The binder covers a helical surface of the flagellar FliJ protein from Planctomycetota, where leucines and valines lie among charged side chains and histidines.

Target sequence: MKSSTERLKSVLKIREAELESAVGLLLLKKSGLHEVMEQLKELKKESASISQEMKSTNGVDESLEPMVHGRYLARLRREVMRLSKEVTGLQETVDVARSKVKSAHGRHGAVKLLITQRQEKELLQEMQKEQRQVDGDSCQRFIANEIRGEVS

Starting minibinder, 64 residues: MSKETVLRLIAQLKDSLKDEPGSIEFADRLYEALISGEMSADEVSEKLIKYVLRLNGIDDFSFD

Predicted complex (target, then binder):
């Protein structure tokens, strides 16, 4: 039969694996979020560049029709809105993953604390046992010295 | 934790936090410590996890 401390150490290993897995998932979700945020940033730059170009040419350019620019810009703006919604959704998944890491960390810490407390209690009990043996030996030595008439 | 699993976590750290100041440098130090044998897989894993916890506001309230 496993001791109470050995059972707690087995639970701790499970909690460690859960925490490690949760951290790995959080990092994966953050990487995905970062990737979409970079795409959004590039589309916003392109949209701003086209808007500025149209403004500089007073909205008419012999090499490009104004309606073609407007349709392309409208398409870019719709794509920016779509990616912005995706970023919001991905941020929510990151927040969930962070919450799971926090929960796994708490469960791991709780078991680690229980093991530490059990070990401290066991140490204190061994120290108390050793002190009682020392006190008993001193009493026996004192009694023996009194019988012989010696004092050490 | 296995050495292979820890190496995967180090790579994920670099990929996910490449815009965070010092994260790539930290990850490279963990990699070098692991490969050289200076730190065990368990020690590297612990430091990696603590770093991620700190960056995400999940602080350890322990006095240790």
């Amino acid at each position: 039969m496993k001791s109470s401390t050995e059972r707690l150490k087995s639970v701790l290993k499970i909690r460690e694996a859960e925490l490690e897995s949760a951290v790995g998932l959080l990092l994966l979700k953050k990487s995905g979020l970062h990737e979409v945020m970079e795409q959004l940033k590039e589309l916003k730059k392109e949209s701003a560049s086209i808007s500025q170009e149209m403004k500089s040419t007073n909205g008419v350019d012999e090499s490009l029709e104004p309606m073609v620019h407007g349709r392309y810009l409208a398409r870019l703006r719709r794509e920016v809105m779509r990616l912005s919604k995706e970023v919001t959704g991905l941020q929510e998944t990151v927040d969930v993953a962070r919450s799971k890491v926090k929960s796994a960390h708490g469960r791991h810490g709780a078991v680690k604390l229980l093991i530490t407390q059990r070990q401290e209690k066991e140490l204190l009990q061994e120290m108390q046992k050793e002190q009682r043996q020392v006190d008993g030996d001193s009493c026996q030595r004192f009694i023996a010295n009194e019988i012989r008439g010696e004092v050490s | 934790m296995s050495k292979e699993t820890v190496l995967r976590l180090i790579a994920q750290l670099k990929d996910s936090l490449k815009d965070e100041p010092g994260s790539i440098e930290f990850a490279d130090r963990l990699y070098e410590a692991l490969i050289s044998g200076e730190m065990s897989a368990d020690e590297v894993s612990e430091k990696l996890i603590k770093y991620v916890l700190r960056l995400n506001g999940i602080d350890d309230f322990s006095f240790d």

All complexes here are modelled, so structures and binding outcomes alike are predictions, not measurements. Each step mutates the parent, the best binder so far.

## Step 1

Q: What does Q12D/N56M/D59S do to predicted affinity?

A: Lowers it sharply. In the parent, Gln12 rests on target Leu27, Asn56 hydrogen-bonds to target Lys30 and Arg98, and Asp59 grazes target His105. Methionine cannot replace those hydrogen bonds, a possible cost, but the variant cannot be placed reliably.

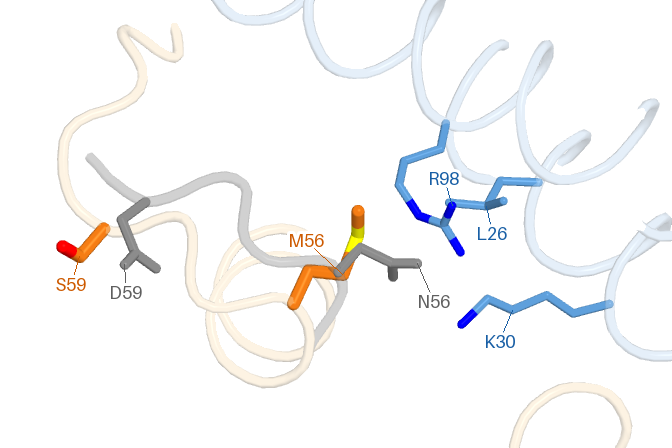
N56M/D59S on the parent's pose near target Leu26, Lys30 and Arg98, with old side chains gray, new ones orange and target residues blue. Dashes in these pictures mark polar contacts in a single prediction; the text goes by what most predictions agree on, which may be fewer bonds.

## Step 2

Q: Is L9F/Q12H beneficial, detrimental or neutral?

A: Detrimental, by prediction. In binder helix 1, Phe9 meets target Gly24, and His12 reaches target Leu28 as well as Leu27. However, binder Leu13 and Leu53 lose their packing against target Leu27 and His105 respectively, perhaps outweighing the gains.

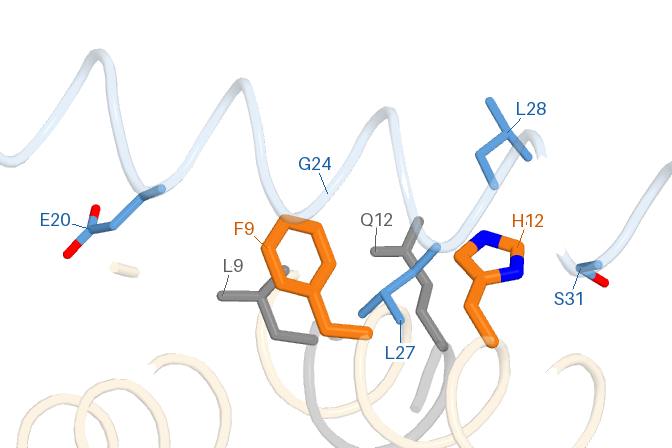
L9F/Q12H near target Gly24, Leu27 and Leu28.

## Step 3

Q: Is L13A/I58L likely to hurt the interaction?

A: Yes, it is predicted to hurt. Binder Ala13 only brushes target Leu27, which the longer leucine covers. Binder loop residue 58 keeps target Val101 but trades Lys102 and His105 for Arg98. Neither mutation can be blamed alone.

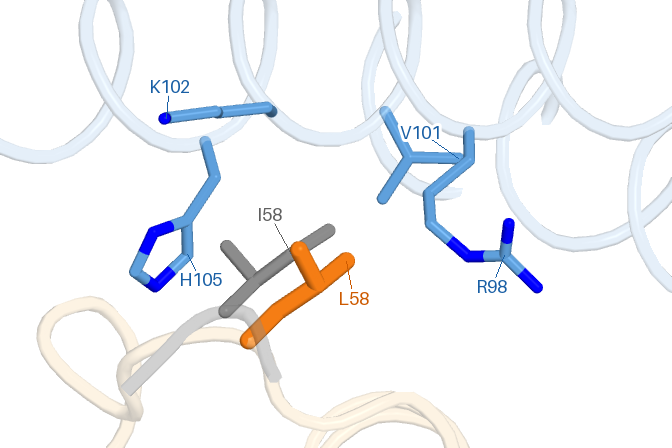
I58L near target Arg98, Val101, Lys102 and His105.

## Step 4

Q: Is binding enhanced by S16G/I24V/I58L?

A: No, predicted binding is greatly diminished. The parent's Ser16 lies against target Leu27, Lys30 and Ser31, and its Ile58 against target Val101, Lys102 and His105; its Ile24, in helix 2, makes no lasting contact. Without a dependable model of the variant, the cause stays open.

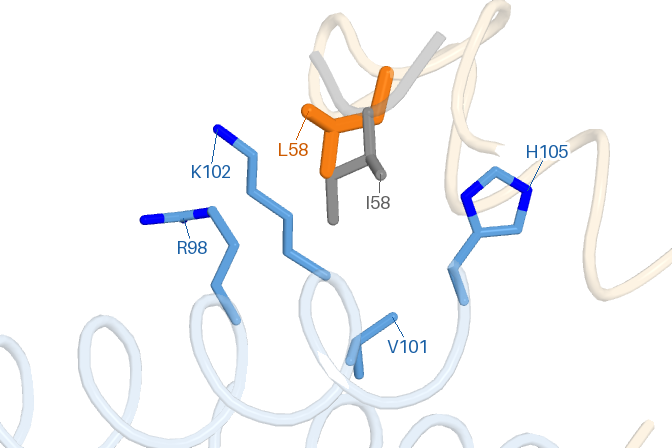
I58L on the parent's pose near target Val101, Lys102 and His105.

## Step 5

Q: Does Q12S/L53Q make the binder stickier?

A: No, it is predicted to be far less sticky, with no convincing placement. Serine shortens the side chain facing target Leu27, while glutamine replaces the helix 3 leucine lying against target His105. Either could weaken nonpolar packing.

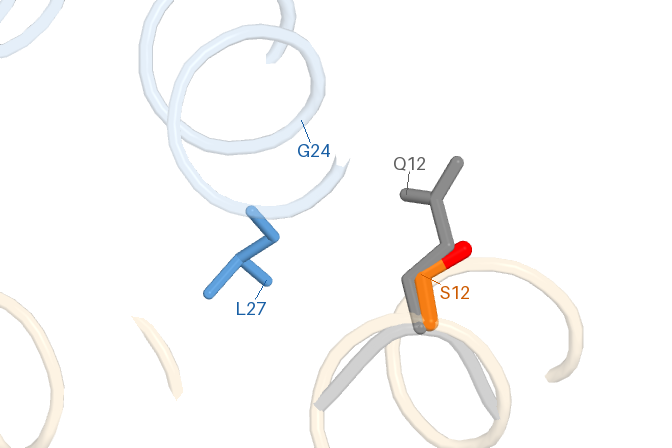
Q12S on the parent's pose near target Gly24 and Leu27.

## Step 6

Q: How does M1H/V52F affect affinity?

A: It greatly reduces predicted affinity, leaving the binder's position uncertain. The parent's Met1 touches target Glu20, and its Val52 sits against target Val23 and Leu27. Phenylalanine may be too bulky there, though its effect is not isolated.

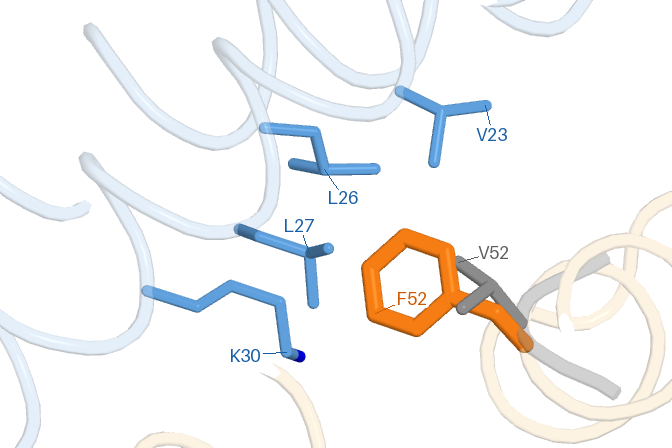
V52F near target Val23, Leu26, Leu27 and Lys30.

## Step 7

Q: What does Q12T/I58A/D59A do to predicted affinity?

A: Lowers it sharply, and no reliable complex emerges. Alanine at binder position 58 removes much of the hydrocarbon covering target Val101, Lys102 and His105. That plausibly matters, but the accompanying mutations beside target Leu27 and His105 could contribute.

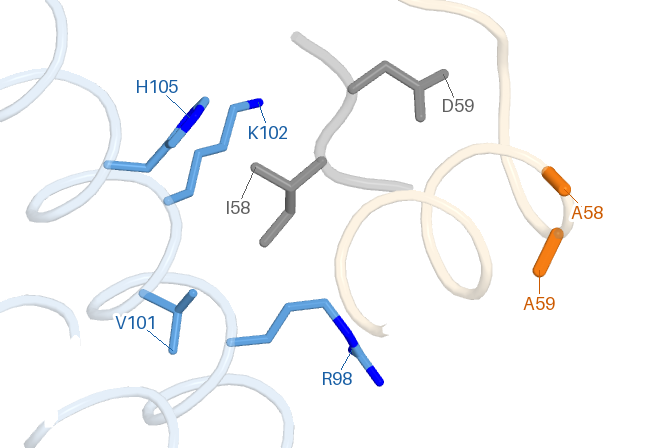
I58A/D59A on the parent's pose near target Val101, Lys102 and His105.

## Step 8

Q: Which label fits Q12A/L17F/L53M: beneficial, detrimental or neutral?

A: Detrimental, as modelled. Binder Ala12 retains target Leu27, binder Phe17 leans on target Leu27 and Lys30, and binder Met53 reaches target Leu19 and Val101 besides His105. These broader contacts do not explain the decline.

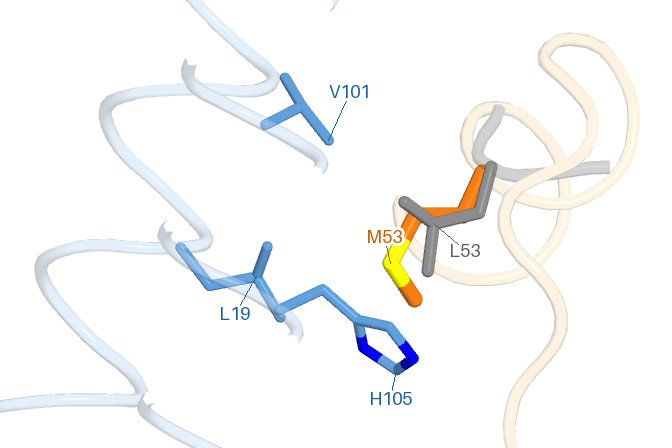
L53M near target Leu19, Val101 and His105.

## Step 9

Q: Is D15K/S16G/D59S likely to hurt the interaction?

A: No, it is predicted to help, and this variant becomes the parent. Binder residue 15 loses its hydrogen bond to target Ser31, binder Gly16 only skims serine's former partners, and binder residue 59 still grazes target His105. The contacts offer no clear explanation, although lysine may suit the nearby target Glu35 better than aspartate does.

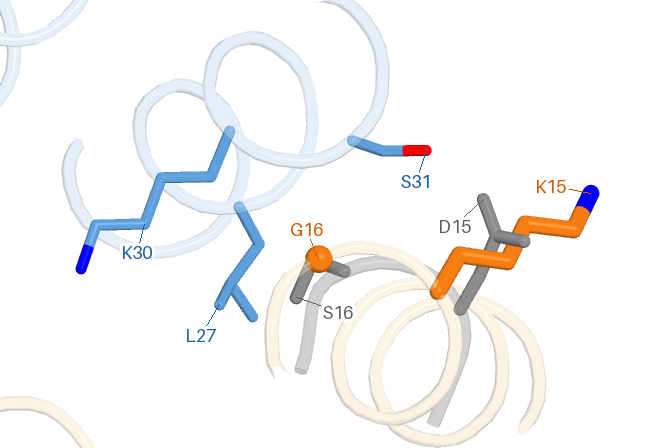
D15K/S16G near target Leu27, Lys30 and Ser31.

## Step 10

Q: Is binding enhanced by Q12F/G16L/D19T?

A: No, predicted binding is greatly diminished. Binder Phe12 and Leu16 press more closely around target Leu27. Yet target His34 loses both its hydrogen bond from binder residue 19 and its contact with binder Lys18. Added bulk may displace this loop, or the aspartate itself may matter.

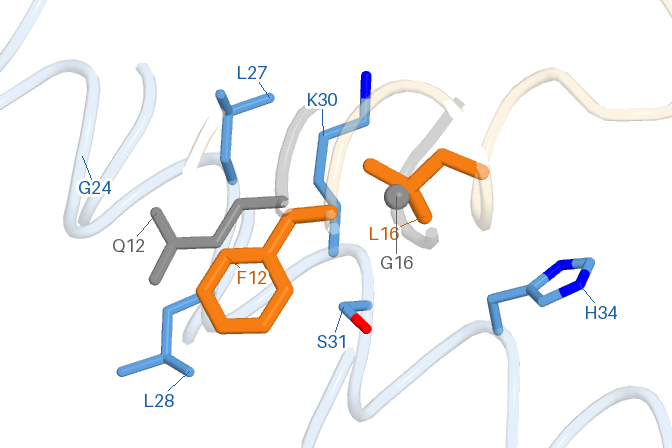
Q12F/G16L near target Leu27, Leu28, Lys30 and Ser31.

## Step 11

Q: Does K15F/D60A/S62A make the binder stickier?

A: No, far less sticky by prediction, with no trustworthy bound arrangement. The parent's Lys15 brushes target Ser31 and His34, its Asp60 brushes target His105, and its Ser62 has no regular partner. Such light contacts leave the loss unexplained, though removing two charges may contribute.

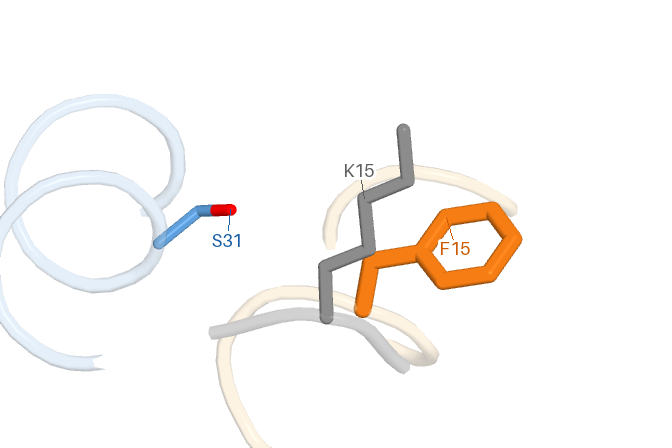
K15F near target Ser31.

## Step 12

Q: How does S59A/D60G affect affinity?

A: It leaves predicted affinity about the same, so the parent stays. Binder Ala59 still skims target His105, while binder Gly60 loses aspartate's faint contact there. These loop side chains seem to contribute little in this parent.

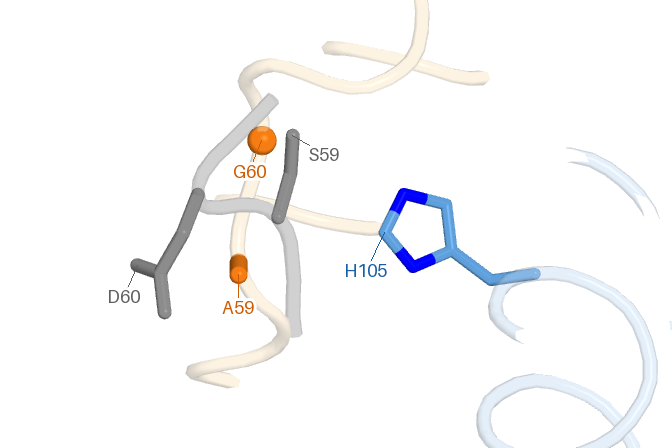
S59A/D60G near target His105.

## Step 13

Q: What does M1L/L17W/L53T do to predicted affinity?

A: Lowers it sharply. The parent's Met1, Leu17 and Leu53 meet target Glu20, Leu27 and His105 respectively. Tryptophan might crowd the interface and threonine might fall short, but the variant's placement is too uncertain to tell.

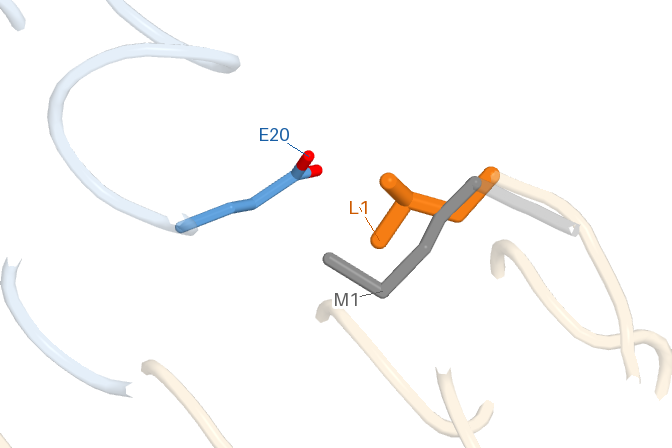
M1L on the parent's pose near target Glu20.

## Step 14

Q: Is I58V/F63M beneficial, detrimental or neutral?

A: Roughly neutral in prediction, and it is not kept. The binder shifts: its Val58 meets target Met37 and forms a backbone hydrogen bond with target Gln91, while its residue 63 leaves target Lys112. New contacts from the binder's N-terminus to target Glu16 and Leu19 may help offset the losses.

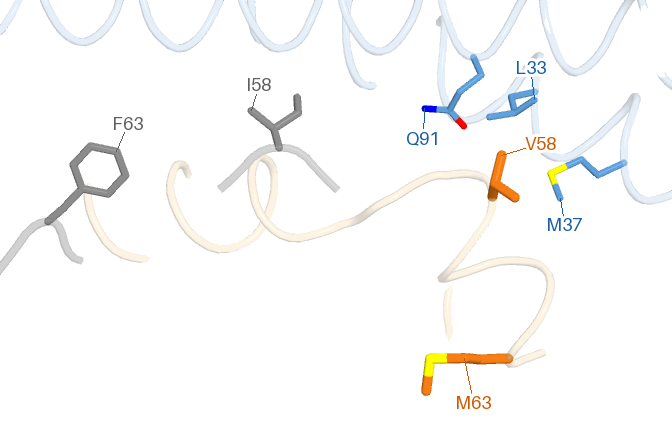
I58V/F63M near target Leu33, Met37 and Gln91, with the parent laid onto the new pose.

## Step 15

Q: Is I49T/I58L likely to hurt the interaction?

A: No, it is expected to help, and both mutations carry forward. In binder helix 3, Thr49 keeps target Glu20 and Val23 but releases Leu19, which binder Leu53 picks up. Binder Leu58 leaves target Val101, keeps Lys102 and His105, and adds a backbone hydrogen bond to His105. Binder Lys15 gains a salt bridge with target Glu35. Because I58L also appears in two losing variants, the benefit may depend on Thr49 or the surrounding sequence.

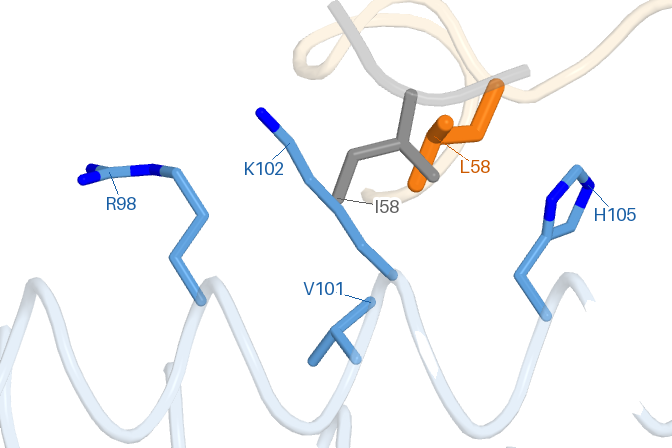
I58L near target Val101, Lys102 and His105.

## Step 16

Q: Is binding enhanced by Q12Y/F61Y/F63A?

A: No, predicted binding is essentially unaltered, so the parent stays. Both tyrosines keep their predecessors' partners, while binder Ala63 gives up target Gly109 and Lys112. A new salt bridge between binder Asp60 and target Lys112 may compensate.

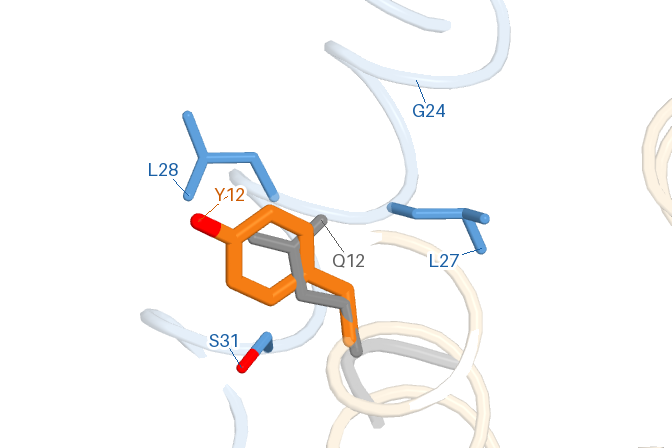
Q12Y near target Leu27, Leu28 and Ser31.

## What the target wants

The best design carries D15K/S16G/I49T/I58L/D59S, from steps 9 and 15, and is predicted to bind far better than the start, with a confidently modelled interface.

Final sequence: MSKETVLRLIAQLKKGLKDEPGSIEFADRLYEALISGEMSADEVSEKLTKYVLRLNGLSDFSFD

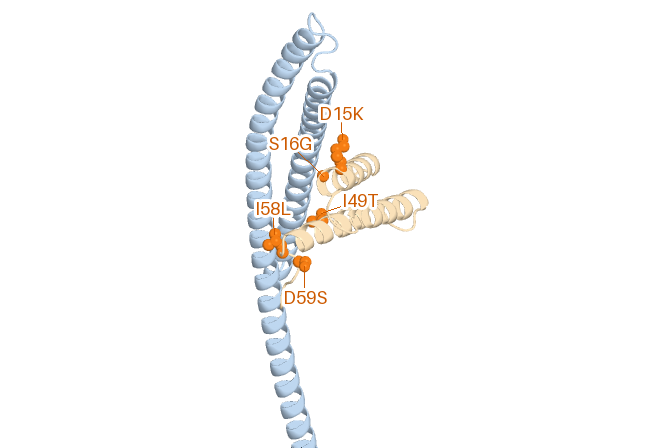
The final complex, with the target pale blue, the binder pale orange and mutated side chains as orange spheres.

The predictions favor moderately sized aliphatic side chains at the center: binder Leu17, Leu48 and Val52 around target Leu27, and binder Leu53 and Leu58 against target His105. Beside them, the smaller, polar binder Thr49 fits against target Glu20 and Val23.

At the edges they favor complementary polar partners, pairing binder Lys15, Asn56 and Asp64 with target Glu35, Arg98 and Lys112 respectively. Binder Phe61 and Phe63 extend the interface around target Gly109, though this tail tolerates some change, and binder position 12 accepts glutamine or tyrosine.

The predictions argue against extra bulk at binder positions 16, 17 and 52, alanine at 13 or 58, polar residues at 53, and methionine in place of Asn56. Each preference is an inference, since every step combines mutations.